# Side-chain swaps in a minibinder against a DNA polymerase beta domain protein

The target was the DNA polymerase beta domain protein region from Pyrodictiaceae.

Target sequence: MVDKIDVLMAKWFYELRDTWREAARIVARAAKRLYPDARVYLIGSVAEGTFTATSDLDILVVLPRDPDPRERLEAKTRILLTAFDEGLPLHYPVDLHVVGPKGFERYKRHAKRMIPLDH

Starting binder sequence: SFEDLLEELFRKFLEAIPPGASLAETLWLSNRVFKIIRMLIPDEKEARRFMERMSRKYGFKWYPP

Predicted starting complex, target first:
Amino acid sequence: MVDKIDVLMAKWFYELRDTWREAARIVARAAKRLYPDARVYLIGSVAEGTFTATSDLDILVVLPRDPDPRERLEAKTRILLTAFDEGLPLHYPVDLHVVGPKGFERYKRHAKRMIPLDH
Amino acid sequence: SFEDLLEELFRKFLEAIPPGASLAETLWLSNRVFKIIRMLIPDEKEARRFMERMSRKYGFKWYPP
Repeated sequence: MVDKIDVLMAKWFYELRDTWREAARIVARAAKRLYPDARVYLIGSVAEGTFTATSDLDILVVLPRDPDPRERLEAKTRILLTAFDEGLPLHYPVDLHVVGPKGFERYKRHAKRMIPLDH
Repeated sequence: SFEDLLEELFRKFLEAIPPGASLAETLWLSNRVFKIIRMLIPDEKEARRFMERMSRKYGFKWYPP
């Protein structure tokens, strides 16, 4: 007997596999609209080619200055709202990482892949 | 304000629920919403309180994970 959760997980893996490039583009464009000086990268398992059905689409947004905690959360929320208005599905498994120059140095040291999205 | 932005996000999720959604679809979507709220409100207790407030305000039956 096939579990409904197993069917949903399989559908989700293929949806992520087939759509992550467009989703990443939508998010990156939303980030650049709101923060023109930001740099935007694809990171995590999608960037590394190792993603699974439980993976998130990890997007790194690097602001020109280090944000305080409230600024970071507001940026995430505003970027998500803009991305949804521009076509990102409301349930899409995106994980936004908003940092400044200090956080970017940490990501550069530890990330296996960082793919620029902000041309 | 930040609370206004979070409430706007919650309203978008409510609008995305199909009319006549099954219990399974509603549970799945509510879990997705909570994951996003947790990204925006890192403290789990605070995120749960937000979800409960929004659920009461908009008459949404939230099934906490």

All structures here were computed, and every effect on binding is a prediction drawn from them, not a measurement.

## 1. Trp28Phe and Phe34Trp

The predicted consequence of Trp28Phe with Phe34Trp for complex formation was a gain. In the binder's second helix, Trp28 had rested against target Trp12 and His91, whereas the smaller Phe28 met target Leu8. Position 34 had no lasting target contact before or after. The smaller ring may have fitted better, but neither swap was tested alone. This mutant became the template, the best design so far and the basis for further swaps.

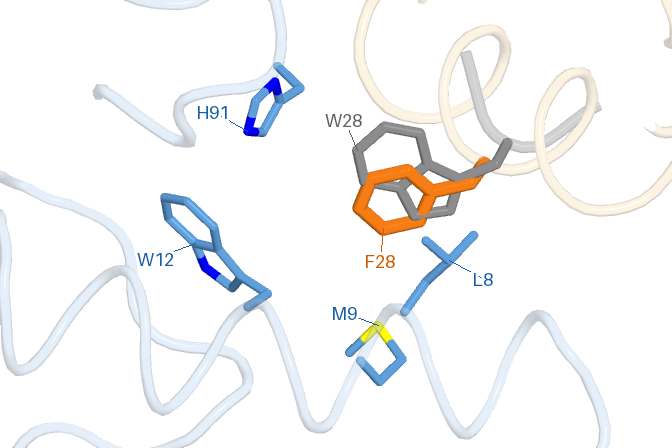
Trp28Phe, with the old side chain in gray, the new one in orange, and target Leu8, Met9, Trp12 and His91 in blue. In every panel, a dashed line is a polar contact in that particular model; some don't hold up in repeat predictions, and the text doesn't count them.

## 2. Lys35Asp and Pro42Asn

Lys35Asp and Pro42Asn in the binder were expected to lower affinity. Lys35, in the second helix, had formed a salt bridge with target Asp56, and Pro42, in a loop, had leaned on target Leu73. Both contacts vanished, as did that between binder Met39 and target Asp95. Either an acid facing an acid or a polar amide beside a leucine could account for the loss. The template was kept.

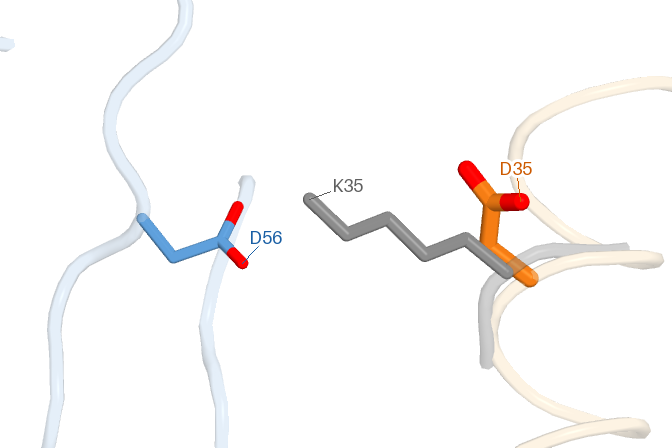
Lys35Asp beside target Asp56.

## 3. Met39Lys

The Met39Lys mutant's predicted affinity stayed about level with the template's. Met39, in the second helix, had touched target Leu80, Asp95 and Leu96. Lysine gave up the leucines but stayed against Asp95 and formed a salt bridge with it. The charge pair seems to have repaid the lost hydrophobic packing and no more, and the swap was not retained.

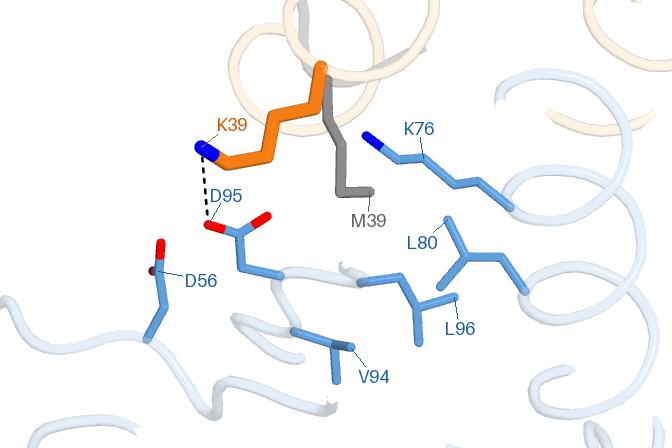
Met39Lys among target residues including Leu80, Asp95 and Leu96.

## 4. Ala24Glu and Phe60Tyr

For Ala24Glu with Phe60Tyr, the computed effect on complex formation was a gain. Position 24, in the second helix, lay against target Lys4 as either alanine or glutamate, while loop position 60 made no stable target contact in either form. An acid near a lysine is plausibly favorable, but no salt bridge appeared in this model, so the contacts left the gain unexplained. Both swaps entered the template.

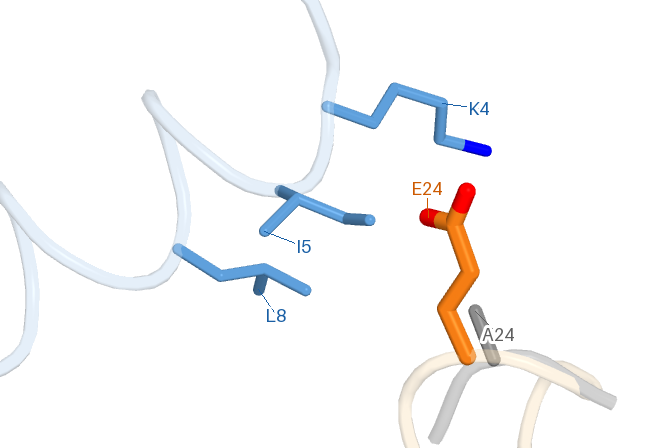
Ala24Glu near target Lys4, Ile5 and Leu8.

## 5. Leu6Phe

Leu6Phe was expected to lower affinity sharply. Leu6, in the binder's first helix, had only grazed target Thr77, yet with phenylalanine there the binder could not be placed reliably on the target. The larger, rigid ring may have crowded the interface or disturbed the packing of the binder's own helices. Leucine stayed.

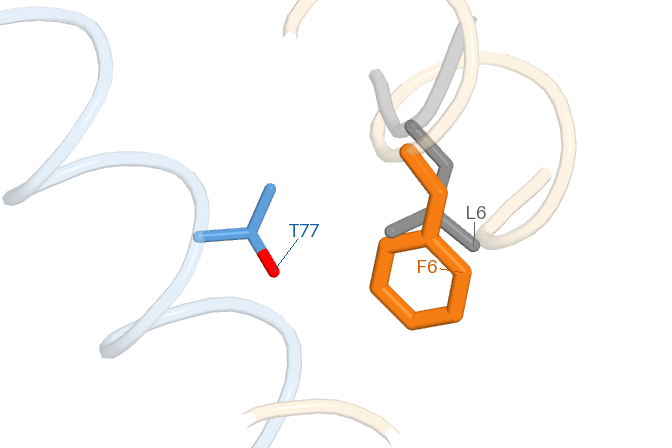
Leu6Phe next to target Thr77.

## 6. Leu29Lys

The modelled affinity of the Leu29Lys mutant roughly matched the template's. Both side chains at this second-helix position lay against target His91, and binder Phe13 picked up a contact with target Phe84. The hydrocarbon stem of lysine can stand in for leucine at a partly exposed site, which may explain the tolerance. The template did not change.

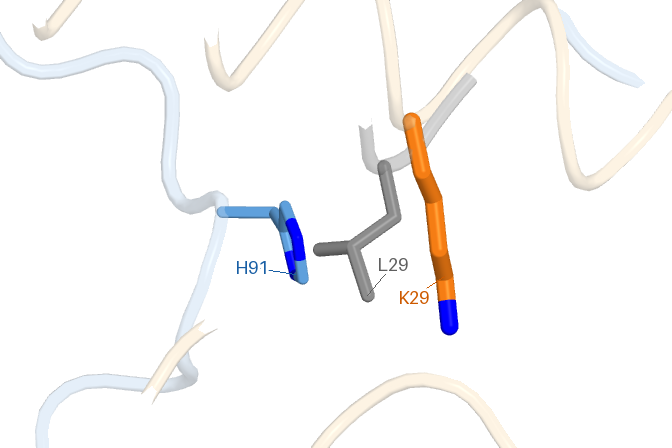
Leu29Lys beside target His91.

## 7. Lys12Ser and Glu24Arg

Lys12Ser with Glu24Arg brought a large predicted loss in complex formation. Lys12, in the first helix, had lain across target Leu81 and Leu90 and formed a salt bridge with target Asp85, while Glu24 had touched target Lys4. The mutant had no dependable binding arrangement and was dropped. Serine lacks both the reach and the charge of lysine, and arginine could be repelled by Lys4, but this pair alone could not separate those explanations.

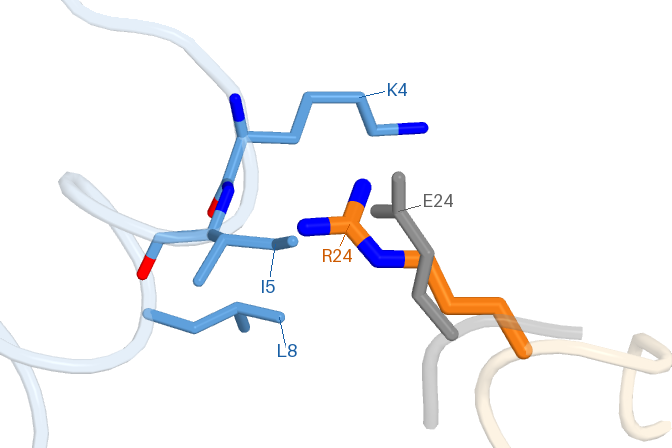
Glu24Arg, overlaid on the earlier design's pose, with target Lys4, Ile5 and Leu8.

## 8. Leu29Phe and Pro42Val

Leu29Phe and Pro42Val were expected to reduce affinity. Phe29 preserved the contact with target His91, but Val42 lost the one proline had made with target Leu73. Since valine is hydrophobic and asparagine had also lost this contact, proline's ring or its restraint of the loop may be what mattered, although neither swap at 42 was made alone. The template stood.

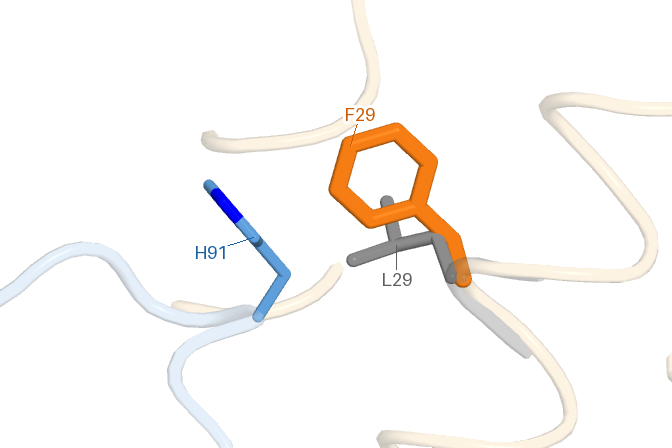
Leu29Phe beside target His91.

## 9. Glu24Asp and Arg32Met

With Glu24Asp and Arg32Met, predicted affinity sank below the template's. Arg32, in the second helix, had hydrogen-bonded to the backbone of target His91, Tyr92 and Val94 while lying along His91, Tyr92 and Pro93. Methionine, whose side chain cannot donate hydrogen bonds, kept only the packing against His91. Asp24 still touched target Lys4 and added Ile5, so losing the arginine was the likelier cause. Neither swap was kept.

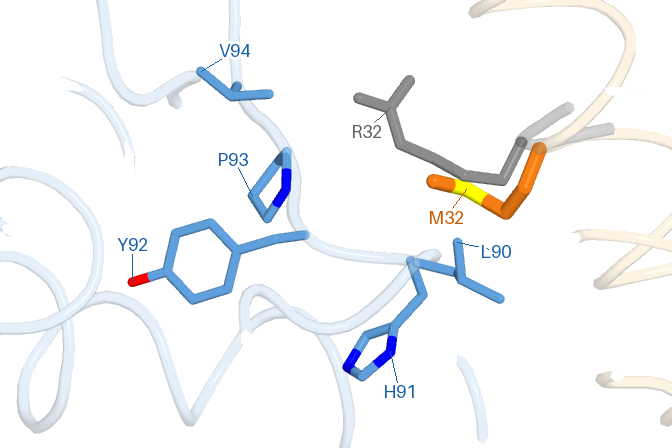
Arg32Met along the target segment from Leu90 to Val94.

## 10. Leu40Tyr

The computed consequence of Leu40Tyr for complex formation was a large loss. Leu40, in the second helix, had nestled against Lys76, Thr77 and Leu80 on a target helix. With tyrosine, no convincing complex emerged. The site probably lacked room for a long aromatic side chain, or a partner for its hydroxyl. Leucine remained in the template.

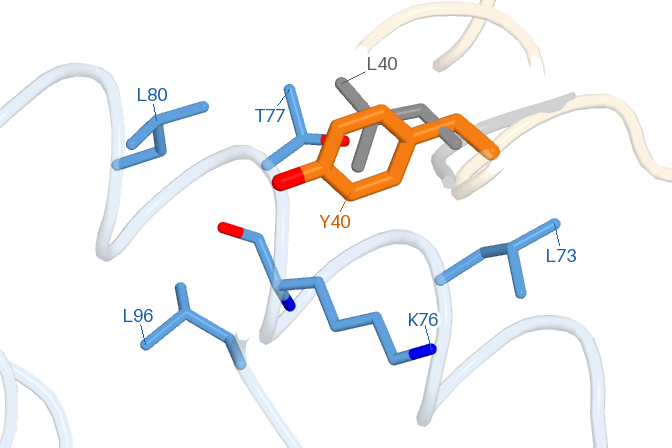
Leu40Tyr among target Leu73, Lys76, Thr77, Leu80 and Leu96.

## 11. Glu24Gln and Arg32Glu

Glu24Gln and Arg32Glu were expected to weaken binding greatly. In the template, Glu24 had met target Lys4 and Arg32 had bonded to the target backbone around His91, but the mutant's position on the target was uncertain. Backbone carbonyl oxygens suit a donor such as arginine and tend to repel a carboxylate, making the charge reversal the stronger suspect. Both swaps were discarded.

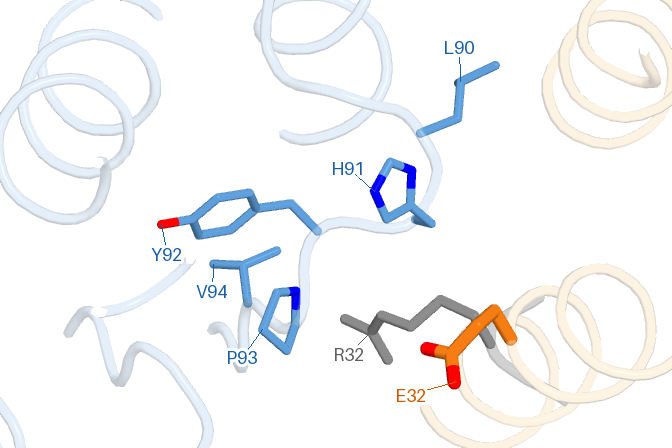
Arg32Glu with target Leu90, His91, Tyr92, Pro93 and Val94.

## 12. Phe13Ile and Arg32Ala

The mutant carrying Phe13Ile and Arg32Ala fell below the template in predicted affinity. In the first helix, Ile13 reached target Leu90 as phenylalanine had. Ala32 still touched target His91 but lost the backbone hydrogen bonds and the packing against target Tyr92 and Pro93. This again pointed to the arginine, without excluding a cost from Phe13Ile. The template was unchanged.

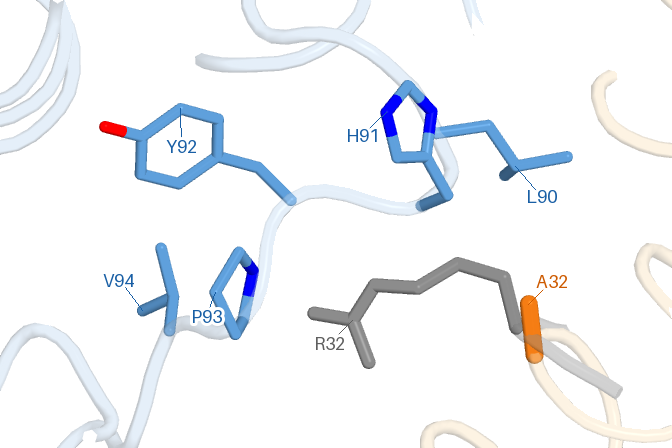
Arg32Ala facing target residues Leu90 through Val94.

## 13. Leu5Ala and Arg32Asp

For Leu5Ala with Arg32Asp, the predicted result was a large loss of binding. Leu5, in the first helix, had rested on target Arg78 and Leu81, and Arg32 had held the target backbone near His91. No trustworthy placement was found, and the mutant was set aside. Both mutants with an acid at 32 fared worse than those with a neutral residue, suggesting repulsion, though shortening Leu5 may also have removed useful packing.

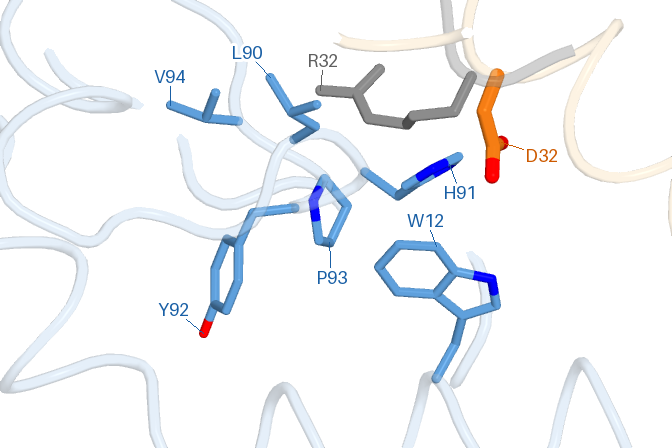
Arg32Asp with target Trp12 and the stretch from Leu90 to Val94.

## 14. Ala16Gly and Leu40Phe

Ala16Gly and Leu40Phe were expected to cut affinity severely. Ala16, in the first helix, had touched target Leu90, and Leu40 had fitted against target Lys76, Thr77 and Leu80. The mutant gave no reliable complex and was not kept. Phenylalanine has no hydroxyl, so the echo of Leu40Tyr suggested a problem with ring bulk, but glycine could also have loosened the helix.

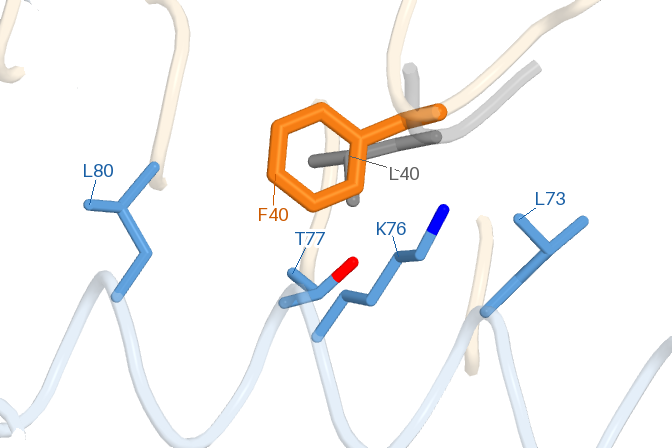
Leu40Phe near target Leu73, Lys76, Thr77 and Leu80.

## 15. Val33Phe

The Val33Phe mutant's predicted affinity rose far above the template's. Val33, in the second helix, had made no persistent target contact, whereas phenylalanine reached target Leu90. Binder Ile36 also came to rest on target Phe84, although binder Arg32 lost its hydrogen bond to the backbone of target Tyr92. The ring probably filled a gap beside this hydrophobic patch, burying enough surface to outweigh that loss. This mutant became the template.

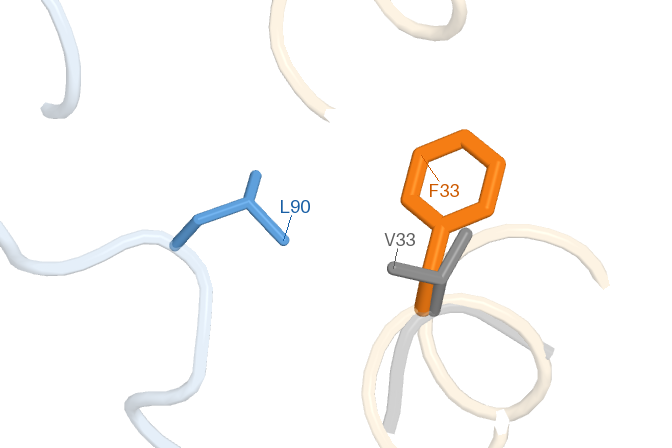
Val33Phe beside target Leu90.

## 16. Glu24Lys and Leu40Met

Glu24Lys with Leu40Met made little predicted difference to complex formation. Glu24 had formed a salt bridge with target Lys4 in the new template, and Lys24 kept only the packing. Met40 retained target Lys76 and Thr77 and added Leu80, suggesting that a flexible hydrophobic chain could fit where rings had not.

Elsewhere, binder Leu9 gained target Thr77, and binder Arg32 regained hydrogen bonds to the backbone of target Tyr92 and Val94. Binder Lys12 and Ile36 drew away from target Leu81 and Phe84, respectively. These shifts may have cancelled out, and neither swap was adopted.

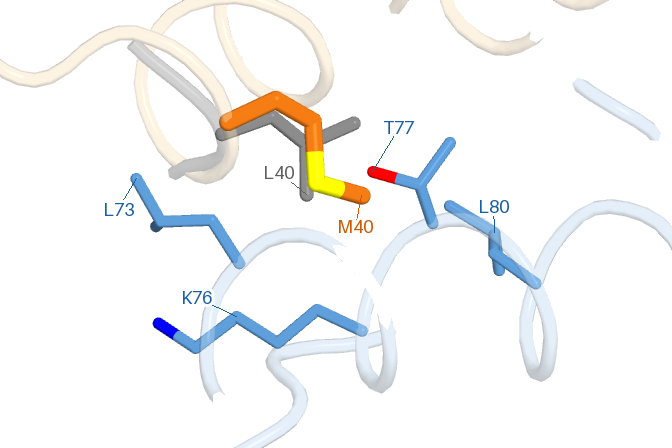
Leu40Met among target Leu73, Lys76, Thr77 and Leu80.

## 17. Phe2Leu

Phe2Leu in the binder was expected to lower affinity. At the start of the first helix, Phe2 had spanned target Arg70, Leu73 and Glu74. Leucine no longer reached Arg70, and binder Ile36 lost touch with target Phe84. A broad ring probably covered the hydrocarbon portions of these side chains better, and phenylalanine was retained.

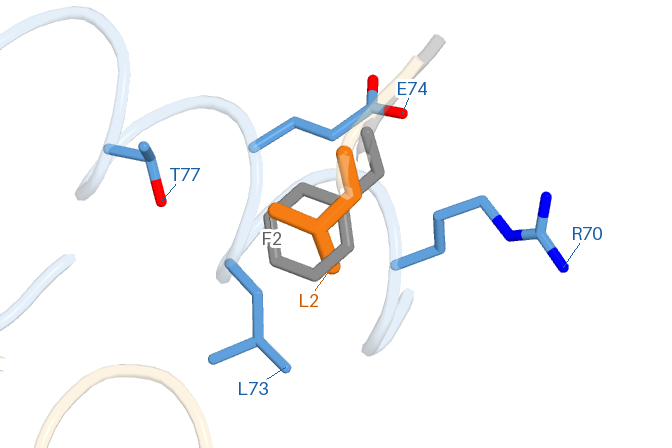
Phe2Leu with target Arg70, Leu73, Glu74 and Thr77.

## 18. Ala16Ile and Leu40Ser

With Ala16Ile and Leu40Ser, modelled affinity dropped far below the template's. Ile16 kept the contact with target Leu90, while Ser40 exchanged packing against target Lys76 and Thr77 for a hydrogen bond to Thr77. Binder Leu5 gained target Glu74, and binder Ile36 moved from target Phe84 to Leu90. The hydrogen bond was probably poor compensation for a buried leucine, though extra bulk at 16 may have contributed. The template stayed as it was.

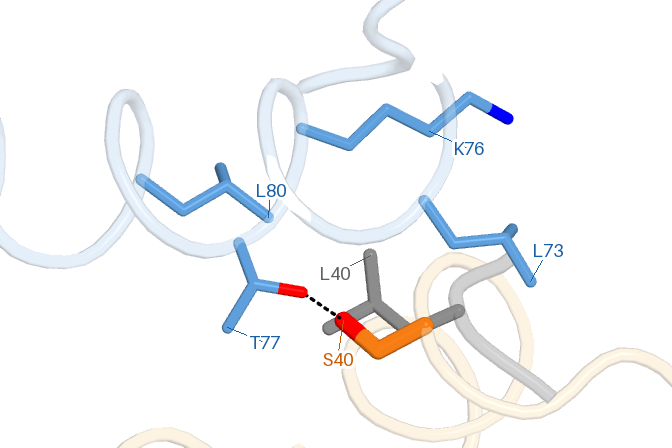
Leu40Ser facing target Leu73, Lys76, Thr77 and Leu80.

## 19. Glu24Arg

The predicted consequence of Glu24Arg was essentially no difference in binding. Glu24 had both packed against target Lys4 and formed a salt bridge with it, whereas arginine made no sustained target contact. The bridge therefore seemed to contribute little, perhaps because it was exposed to water. By inference, Lys12Ser was the likelier cause of the loss in mutant 7, and the gain in mutant 4 could not simply be assigned to negative charge. Glutamate stayed.

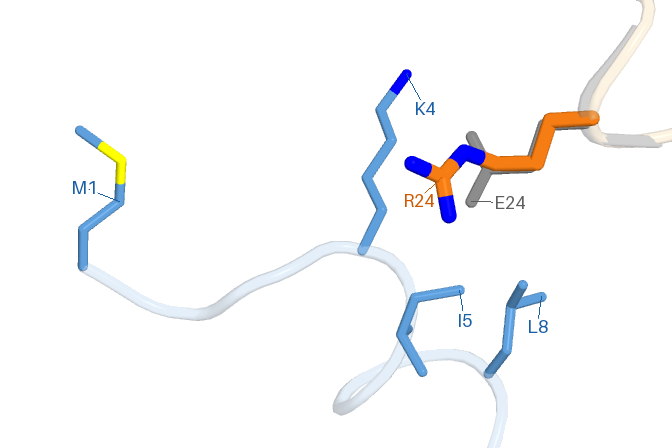
Glu24Arg near target Met1, Lys4, Ile5 and Leu8.

## What this target wants from a binder

The best design overall was mutant 15, which carried Ala24Glu, Trp28Phe, Val33Phe, Phe34Trp and Phe60Tyr. It was predicted to bind far better than the starting design, with a confidently modelled interface.

Final binder sequence: SFEDLLEELFRKFLEAIPPGASLEETLFLSNRFWKIIRMLIPDEKEARRFMERMSRKYGYKWYPP

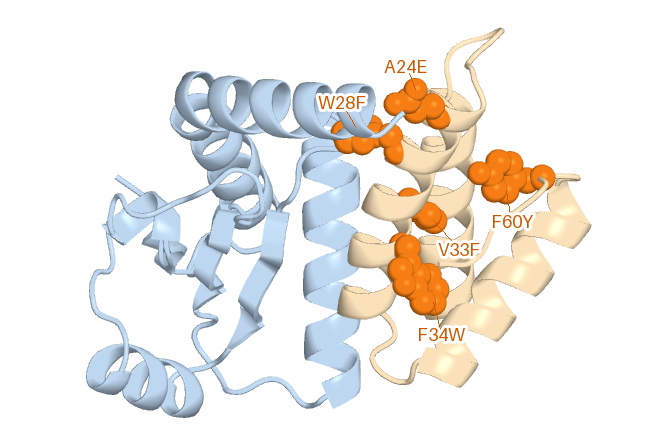
The whole final complex, with the target in pale blue, the binder in pale orange and the side chains that differ from the start as orange spheres.

The predictions favored hydrophobic cover for target Leu81, Phe84 and Leu90, supplied by binder Leu5, Leu9, Phe13, Ala16 and Ile36 and extended by an aromatic ring at 33, the clearest single gain. They also preferred phenylalanine to leucine at binder position 2, and a medium-sized, nonaromatic hydrophobic residue at 40, either leucine or methionine.

On the less direct evidence of paired swaps, they favored binder Arg32 as a hydrogen-bond donor to the target backbone around His91, binder Lys12 as a partner for target Asp85, and binder Pro42 against target Leu73. Binder positions 24, 29 and 39 were more forgiving, each accepting a long, positively charged side chain.

The predictions argued against phenylalanine at binder position 6 and tyrosine at 40. With less certainty about the individual swaps, they also argued against phenylalanine or serine at 40, serine at 12, aspartate at 35, and replacing Arg32, above all with an acid.